The target is holo-[acyl-carrier-protein] synthase from Bacillota.

Target sequence: MRGIGVDIVDLDRLDIDNLHFVERILTVEEYQIFRMIHTQQRKLEFLGGRFAGKEAYLKAHHTGLGGIDFHDIQILNDETGCPYLNDKKAHISISHEKKYAIAFVVLEE

Starting binder sequence: MRVIIVEKSPGKYEIYFEEGKDRKTYEVEAKTDKELAEKLRALLREALKFDKPKLLMKVAEGFVALLRMFGGKKRFEFGISGHQ

All structures and outcomes here are computed predictions rather than measurements, and real binding may differ.

## Trial 1: K58E, F63H, F78Y

With K58E, F63H and F78Y, predicted binding is reduced relative to the starting design, which remains the parent. The binder's second helix originally rests Lys58 against target Glu97 and Ile102, and Phe63 against target Val6 and Phe104, while Phe78, on its fourth strand, grazes target Val6. The variant cannot be placed reliably. Repulsion from Glu97 and a more polar ring at position 63 are both plausible causes.

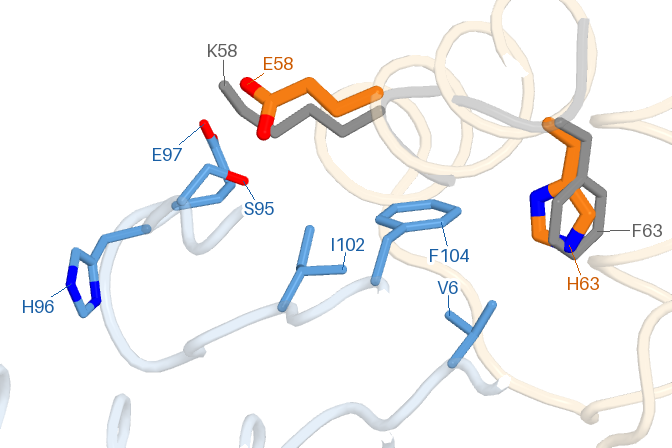
K58E and F63H laid onto the parent's pose, with old side chains gray, new ones orange, and target residues, including Val6, Glu97 and Phe104, blue. Here and below, any dashes link polar atoms that lie close in one sampled model; the discussion ignores those that don't recur across predictions.

## Trial 2: K58V, Q84D

K58V with Q84D gives a poorer predicted binder, again without a dependable binding position. Valine probably lacks the reach of binder Lys58 toward target Glu97, and has no complementary charge. Binder loop residue Gln84 only brushes target Arg13, but its replacement may also contribute.

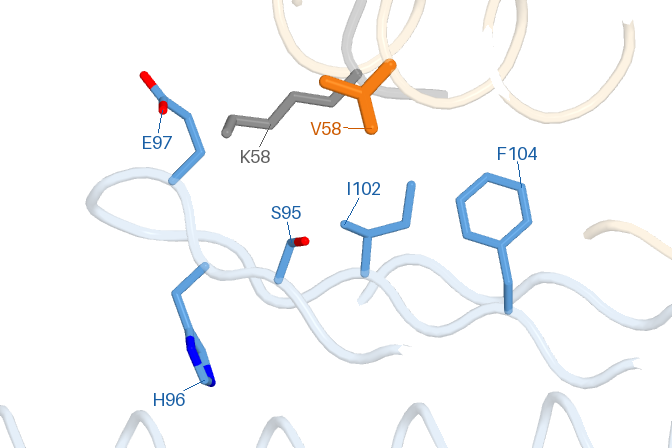
K58V near target Glu97 and Ile102.

## Trial 3: V59F

V59F is predicted to destabilize the complex. Val59, on the binder's helix, sits against target Ile8 and Ile102, whereas the variant finds no clear placement. Both side chains are hydrophobic, so the ring's bulk is the likely problem.

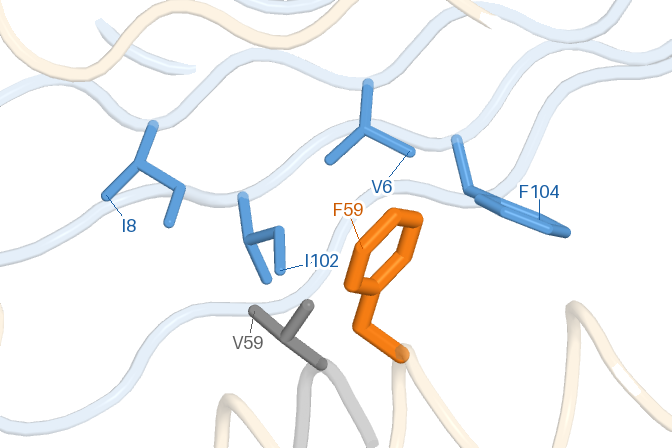
V59F near target Ile8 and Ile102.

## Trial 4: K54R, L55V, F78I

The variant with K54R, L55V and F78I is expected to be a much stronger binder and becomes the parent. On the binder's helix, Arg54 adds a salt bridge to target Glu97, although it approaches the target's positive Lys98. Val55 keeps leucine's contacts with target Ile8, Tyr100 and Ile102 and adds Glu97. On the strand, Ile78 packs against target Val6, which phenylalanine only grazed.

Binder Val59 also shifts from target Ile102 to Val6, and binder Ser81 reaches target Phe51. Smaller, branched side chains may let the surfaces fit more closely, but no single change can take the credit.

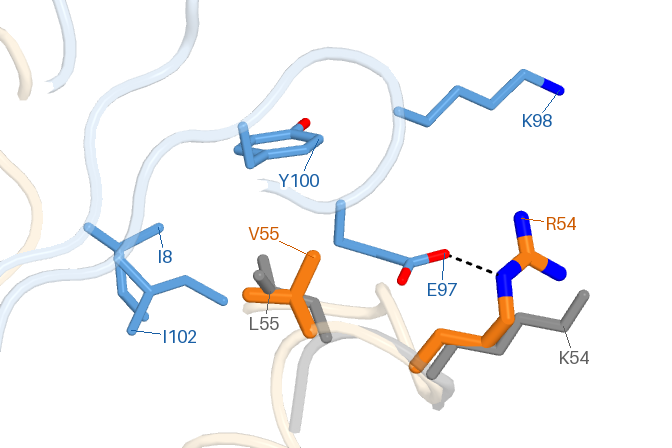
L55V and K54R near target Ile8, Glu97, Lys98 and Tyr100.

## Trial 5: F50L, F76L

F50L and F76L reduce predicted binding. The leucines keep the old partners: target Ile8 and Tyr100 for loop position 50, and target Ile4 for strand position 76. Elsewhere, contacts are both gained and lost, and a backbone hydrogen bond to target Ile4 passes from binder Glu77 to Gly79, suggesting that the strand sits differently.

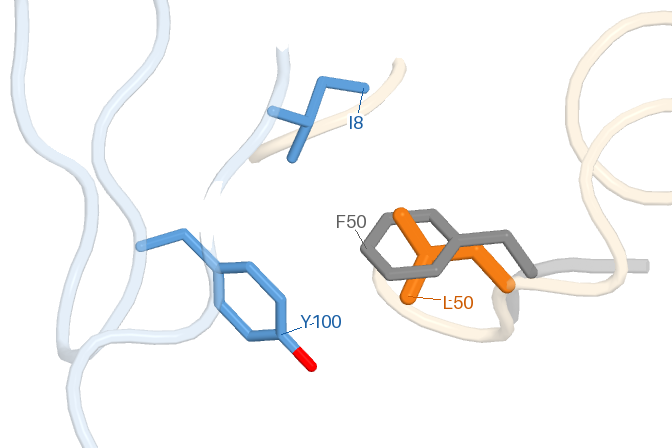
F50L beside target Ile8 and Tyr100.

## Trial 6: K74I, H83R

K74I and H83R improve predicted binding, and both are carried forward. The contacts do not readily explain why. Binder strand position 74 still only skims target Ile4, and loop residue Arg83 loses histidine's hydrogen bond to target Arg13. Binder Phe70 gains contact with target Ile4, while binder Val59 loses target Val6.

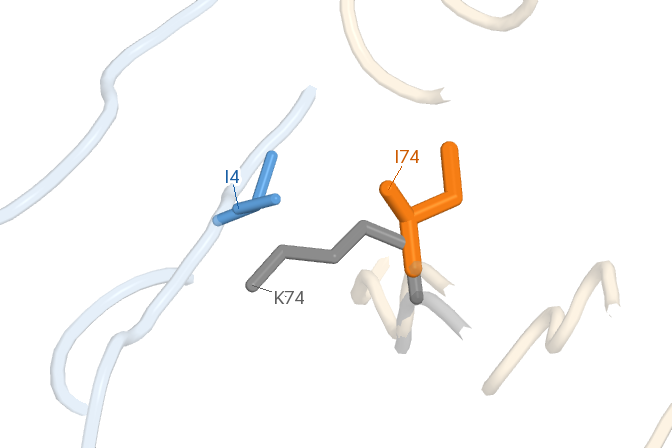
K74I beside target Ile4.

## Trial 7: F50H, K58A, I80M

Together, F50H, K58A and I80M make a far poorer predicted binder. His50 gives up phenylalanine's packing against target Ile8 and Tyr100, and Ala58 loses target Glu97 and scarcely reaches Ile102. Met80, on the binder's strand, still meets target Ile8. The lost packing is the likeliest cause.

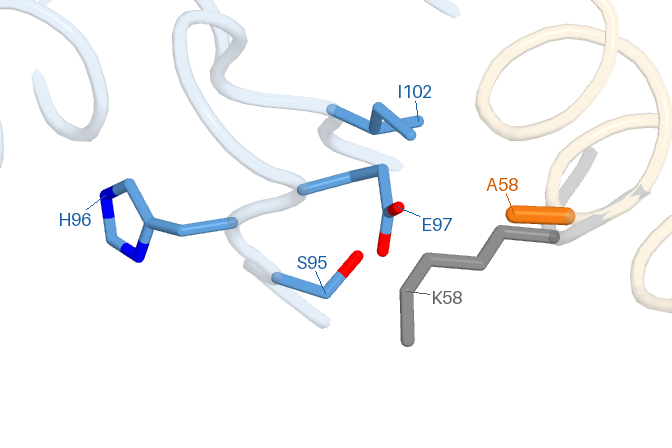
K58A near target Glu97 and Ile102.

## Trial 8: F63Y, F70I

F63Y and F70I, both on the binder's helix, are predicted to destabilize the complex. Tyr63 keeps target Val6 and Phe104 and adds Ile4, but Ile70 trades target Arg2, Ile4 and Val106 for Met1. The cost could come from removing that ring or from placing tyrosine's hydroxyl in hydrophobic surroundings.

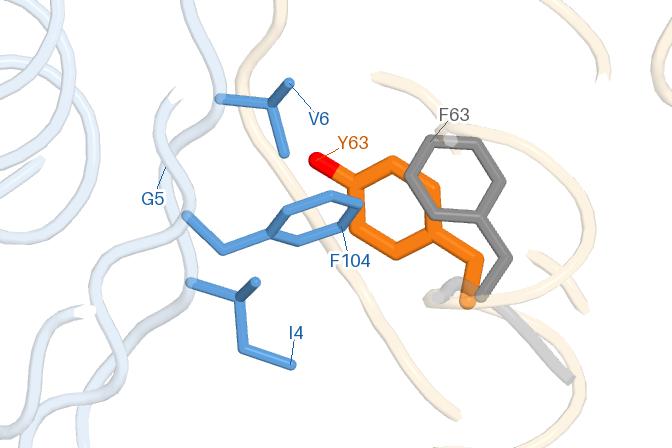
F63Y near target Ile4, Val6 and Phe104.

## Trial 9: K52N, V59A, R75M

With K52N, V59A and R75M, the design is expected to be a weaker binder. Loop residue Asn52 still touches target Tyr100, and strand residue Met75 still touches target Met1. Ala59, however, loses target Ile8, and other binder helix residues lose contacts with target Ile102 and Phe104. Alanine may be too small to support this packing.

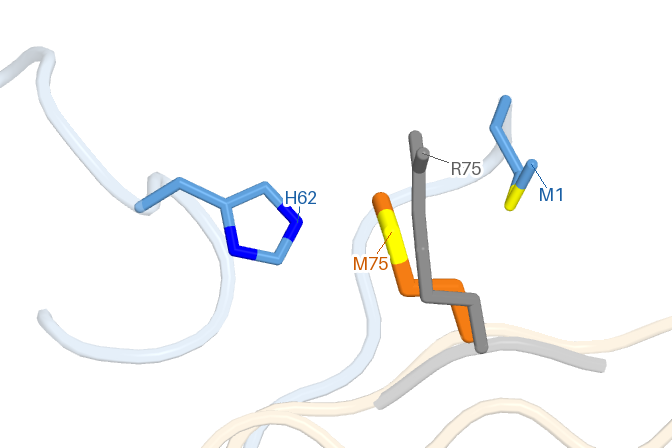
R75M near target Met1 and His62.

## Trial 10: I74L, E77K

I74L and E77K leave predicted binding essentially unchanged, so the parent stays. Leu74 settles against target Ile4 as binder Phe70 loses that contact. Lys77 loses target His62 but keeps the backbone hydrogen bonds to target Ile4 and Val6, which may explain why reversing the charge is tolerated.

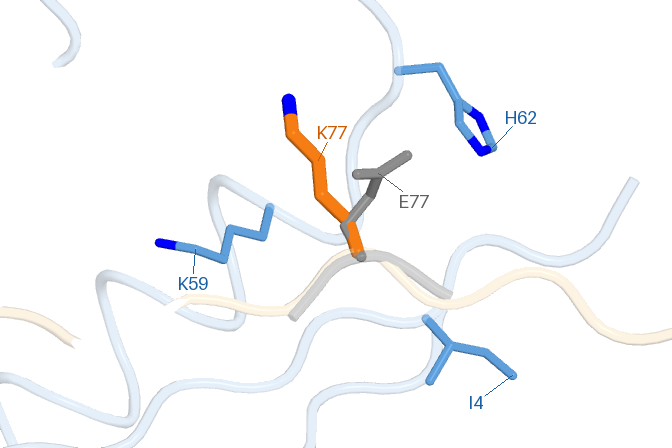
E77K near target Ile4, Lys59 and His62.

## Trial 11: V59F

In the current parent, V59F greatly reduces predicted binding. Binder Val59 rests on target Ile8, and replacing it again leaves no trustworthy arrangement of the complex. As in trial 3, the space appears too tight for a ring.

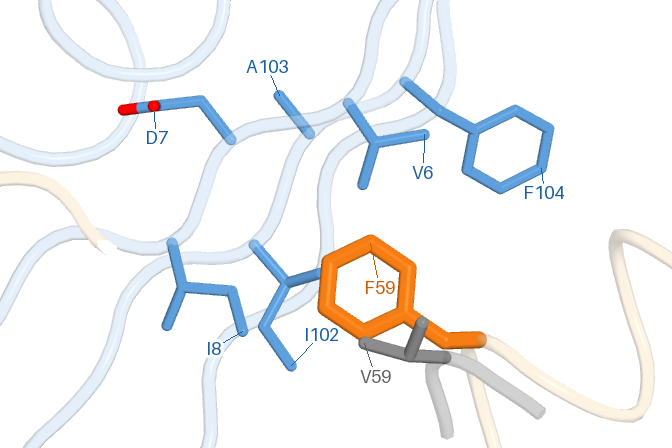
V59F near target Val6, Ile8, Ile102 and Phe104.

## Trial 12: K58Q, I78M, I80H

K58Q, I78M and I80H are predicted to destabilize the complex severely. Gln58 loses lysine's charge but hydrogen-bonds to target Ser95 and Glu97, while Met78 and His80 still meet target Val6 and Ile8, respectively. Binder Phe70 loses target Ile4, and binder Gly82 loses a hydrogen bond to target Arg13. Keeping a contact need not preserve its quality: flexible methionine and polar histidine may suit this hydrophobic strand pairing less well than isoleucine.

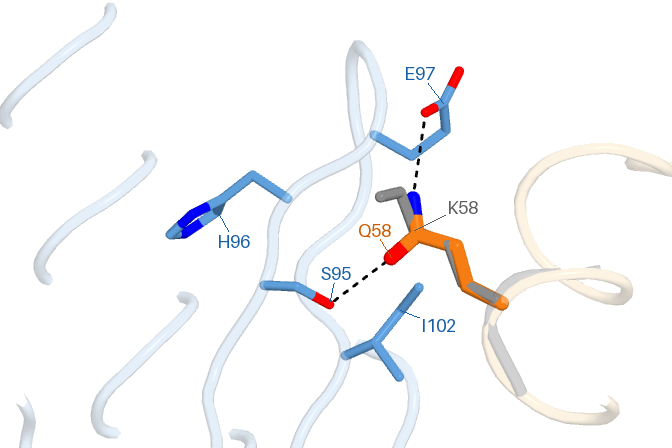
K58Q near target Ser95, Glu97 and Ile102.

## Trial 13: R2N, R54K

Predicted binding is about the same with R2N and R54K, and neither is kept. Position 2, on the binder's first strand, hardly reaches target His62 either way. Lys54, like arginine, lies against target Glu97, suggesting that K54R was not the main contributor in trial 4.

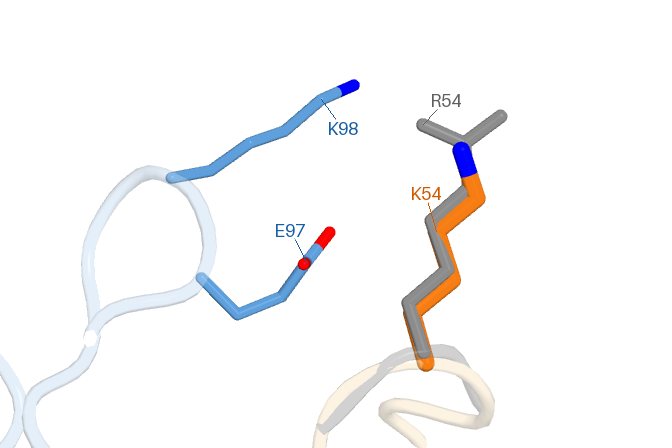
R54K beside target Glu97 and Lys98.

## Trial 14: F76Y

F76Y makes no appreciable difference to predicted binding and is not retained. Either ring lies against target Ile4, so the added hydroxyl seems neither useful nor costly.

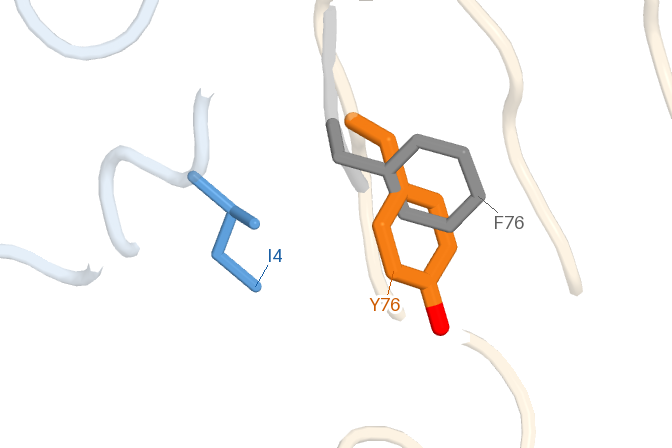
F76Y beside target Ile4.

## Trial 15: F76V

F76V yields a better predicted binder, which becomes the parent. Val76 touches target Val6 as well as Ile4, although binder Phe63 loses target Val6. Valine branches at its beta carbon, a shape that favors strands. That may matter more than simply being smaller, since leucine here, combined with F50L, fared worse in trial 5.

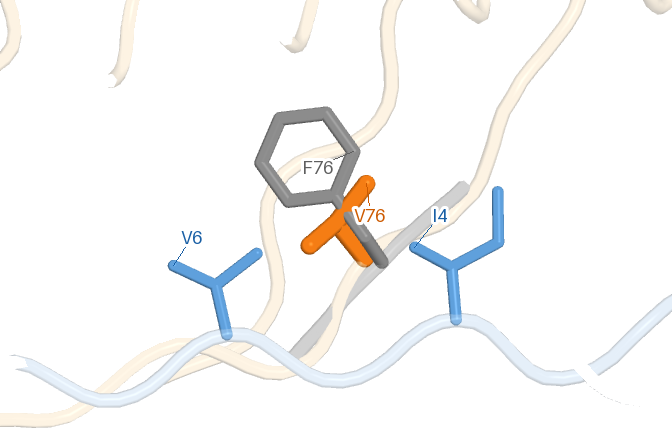
F76V beside target Ile4 and Val6.

## Trial 16: E77S

With E77S, predicted binding is effectively unchanged, and the parent stays. Serine preserves the backbone hydrogen bonds to target Ile4 and Val6 and the contact with target Lys59. As in trial 10, this position appears to work mainly through its backbone.

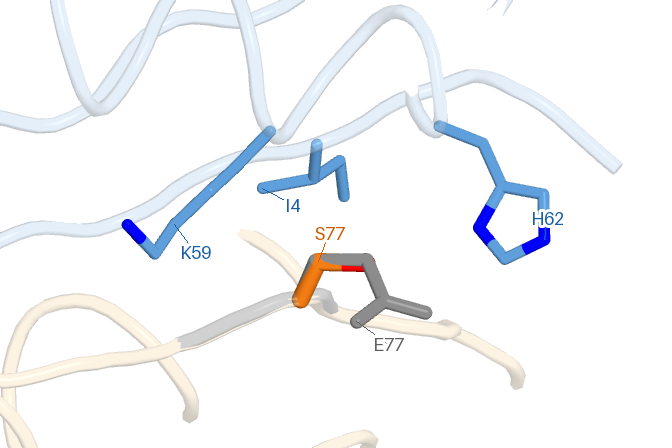
E77S near target Ile4, Lys59 and His62.

## The resulting design

The best design is the trial 15 variant. It carries K54R, L55V, K74I, F76V, F78I and H83R, and is expected to be a much stronger binder than the start.

Final binder sequence: MRVIIVEKSPGKYEIYFEEGKDRKTYEVEAKTDKELAEKLRALLREALKFDKPRVLMKVAEGFVALLRMFGGKIRVEIGISGRQ

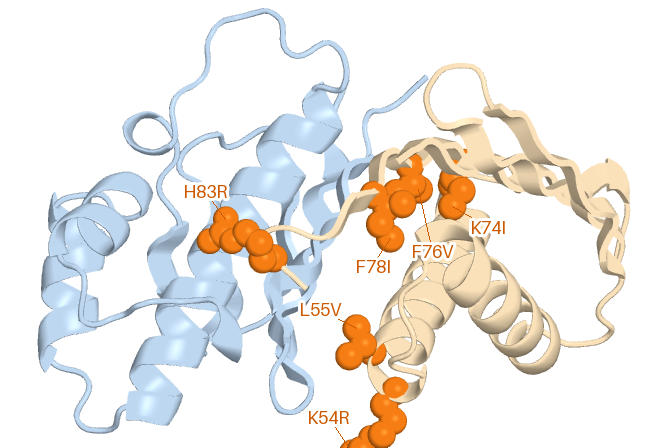
The final complex, with the target pale blue, the binder pale orange, and side chains that differ from the start as orange spheres.

The predictions favor a binder that pairs with the target's Ile4–Val6–Ile8 strand through the backbone of positions 77, 79 and 81, and covers those target side chains with branched hydrophobic residues: Val76, Ile78 and Ile80. Binder position 77 tolerates glutamate, lysine or serine.

On the binder's helix, they favor compact valines at 55 and 59 against target Ile8, and long, positive side chains at 54 and 58 beside target Glu97. Binder Phe63, Leu66 and Phe70 cover the hydrophobic patch of target Ile4, Phe104 and Val106, while binder Phe50 covers target Ile8 and Tyr100.

The clearest thing to avoid is phenylalanine at binder position 59. Less certainly, because the changes came in combinations, the predictions disfavor shrinking Val59, removing the positive charge at 58, replacing the phenylalanines at 50, 63 and 70, or putting methionine or histidine in place of the isoleucines at 78 and 80.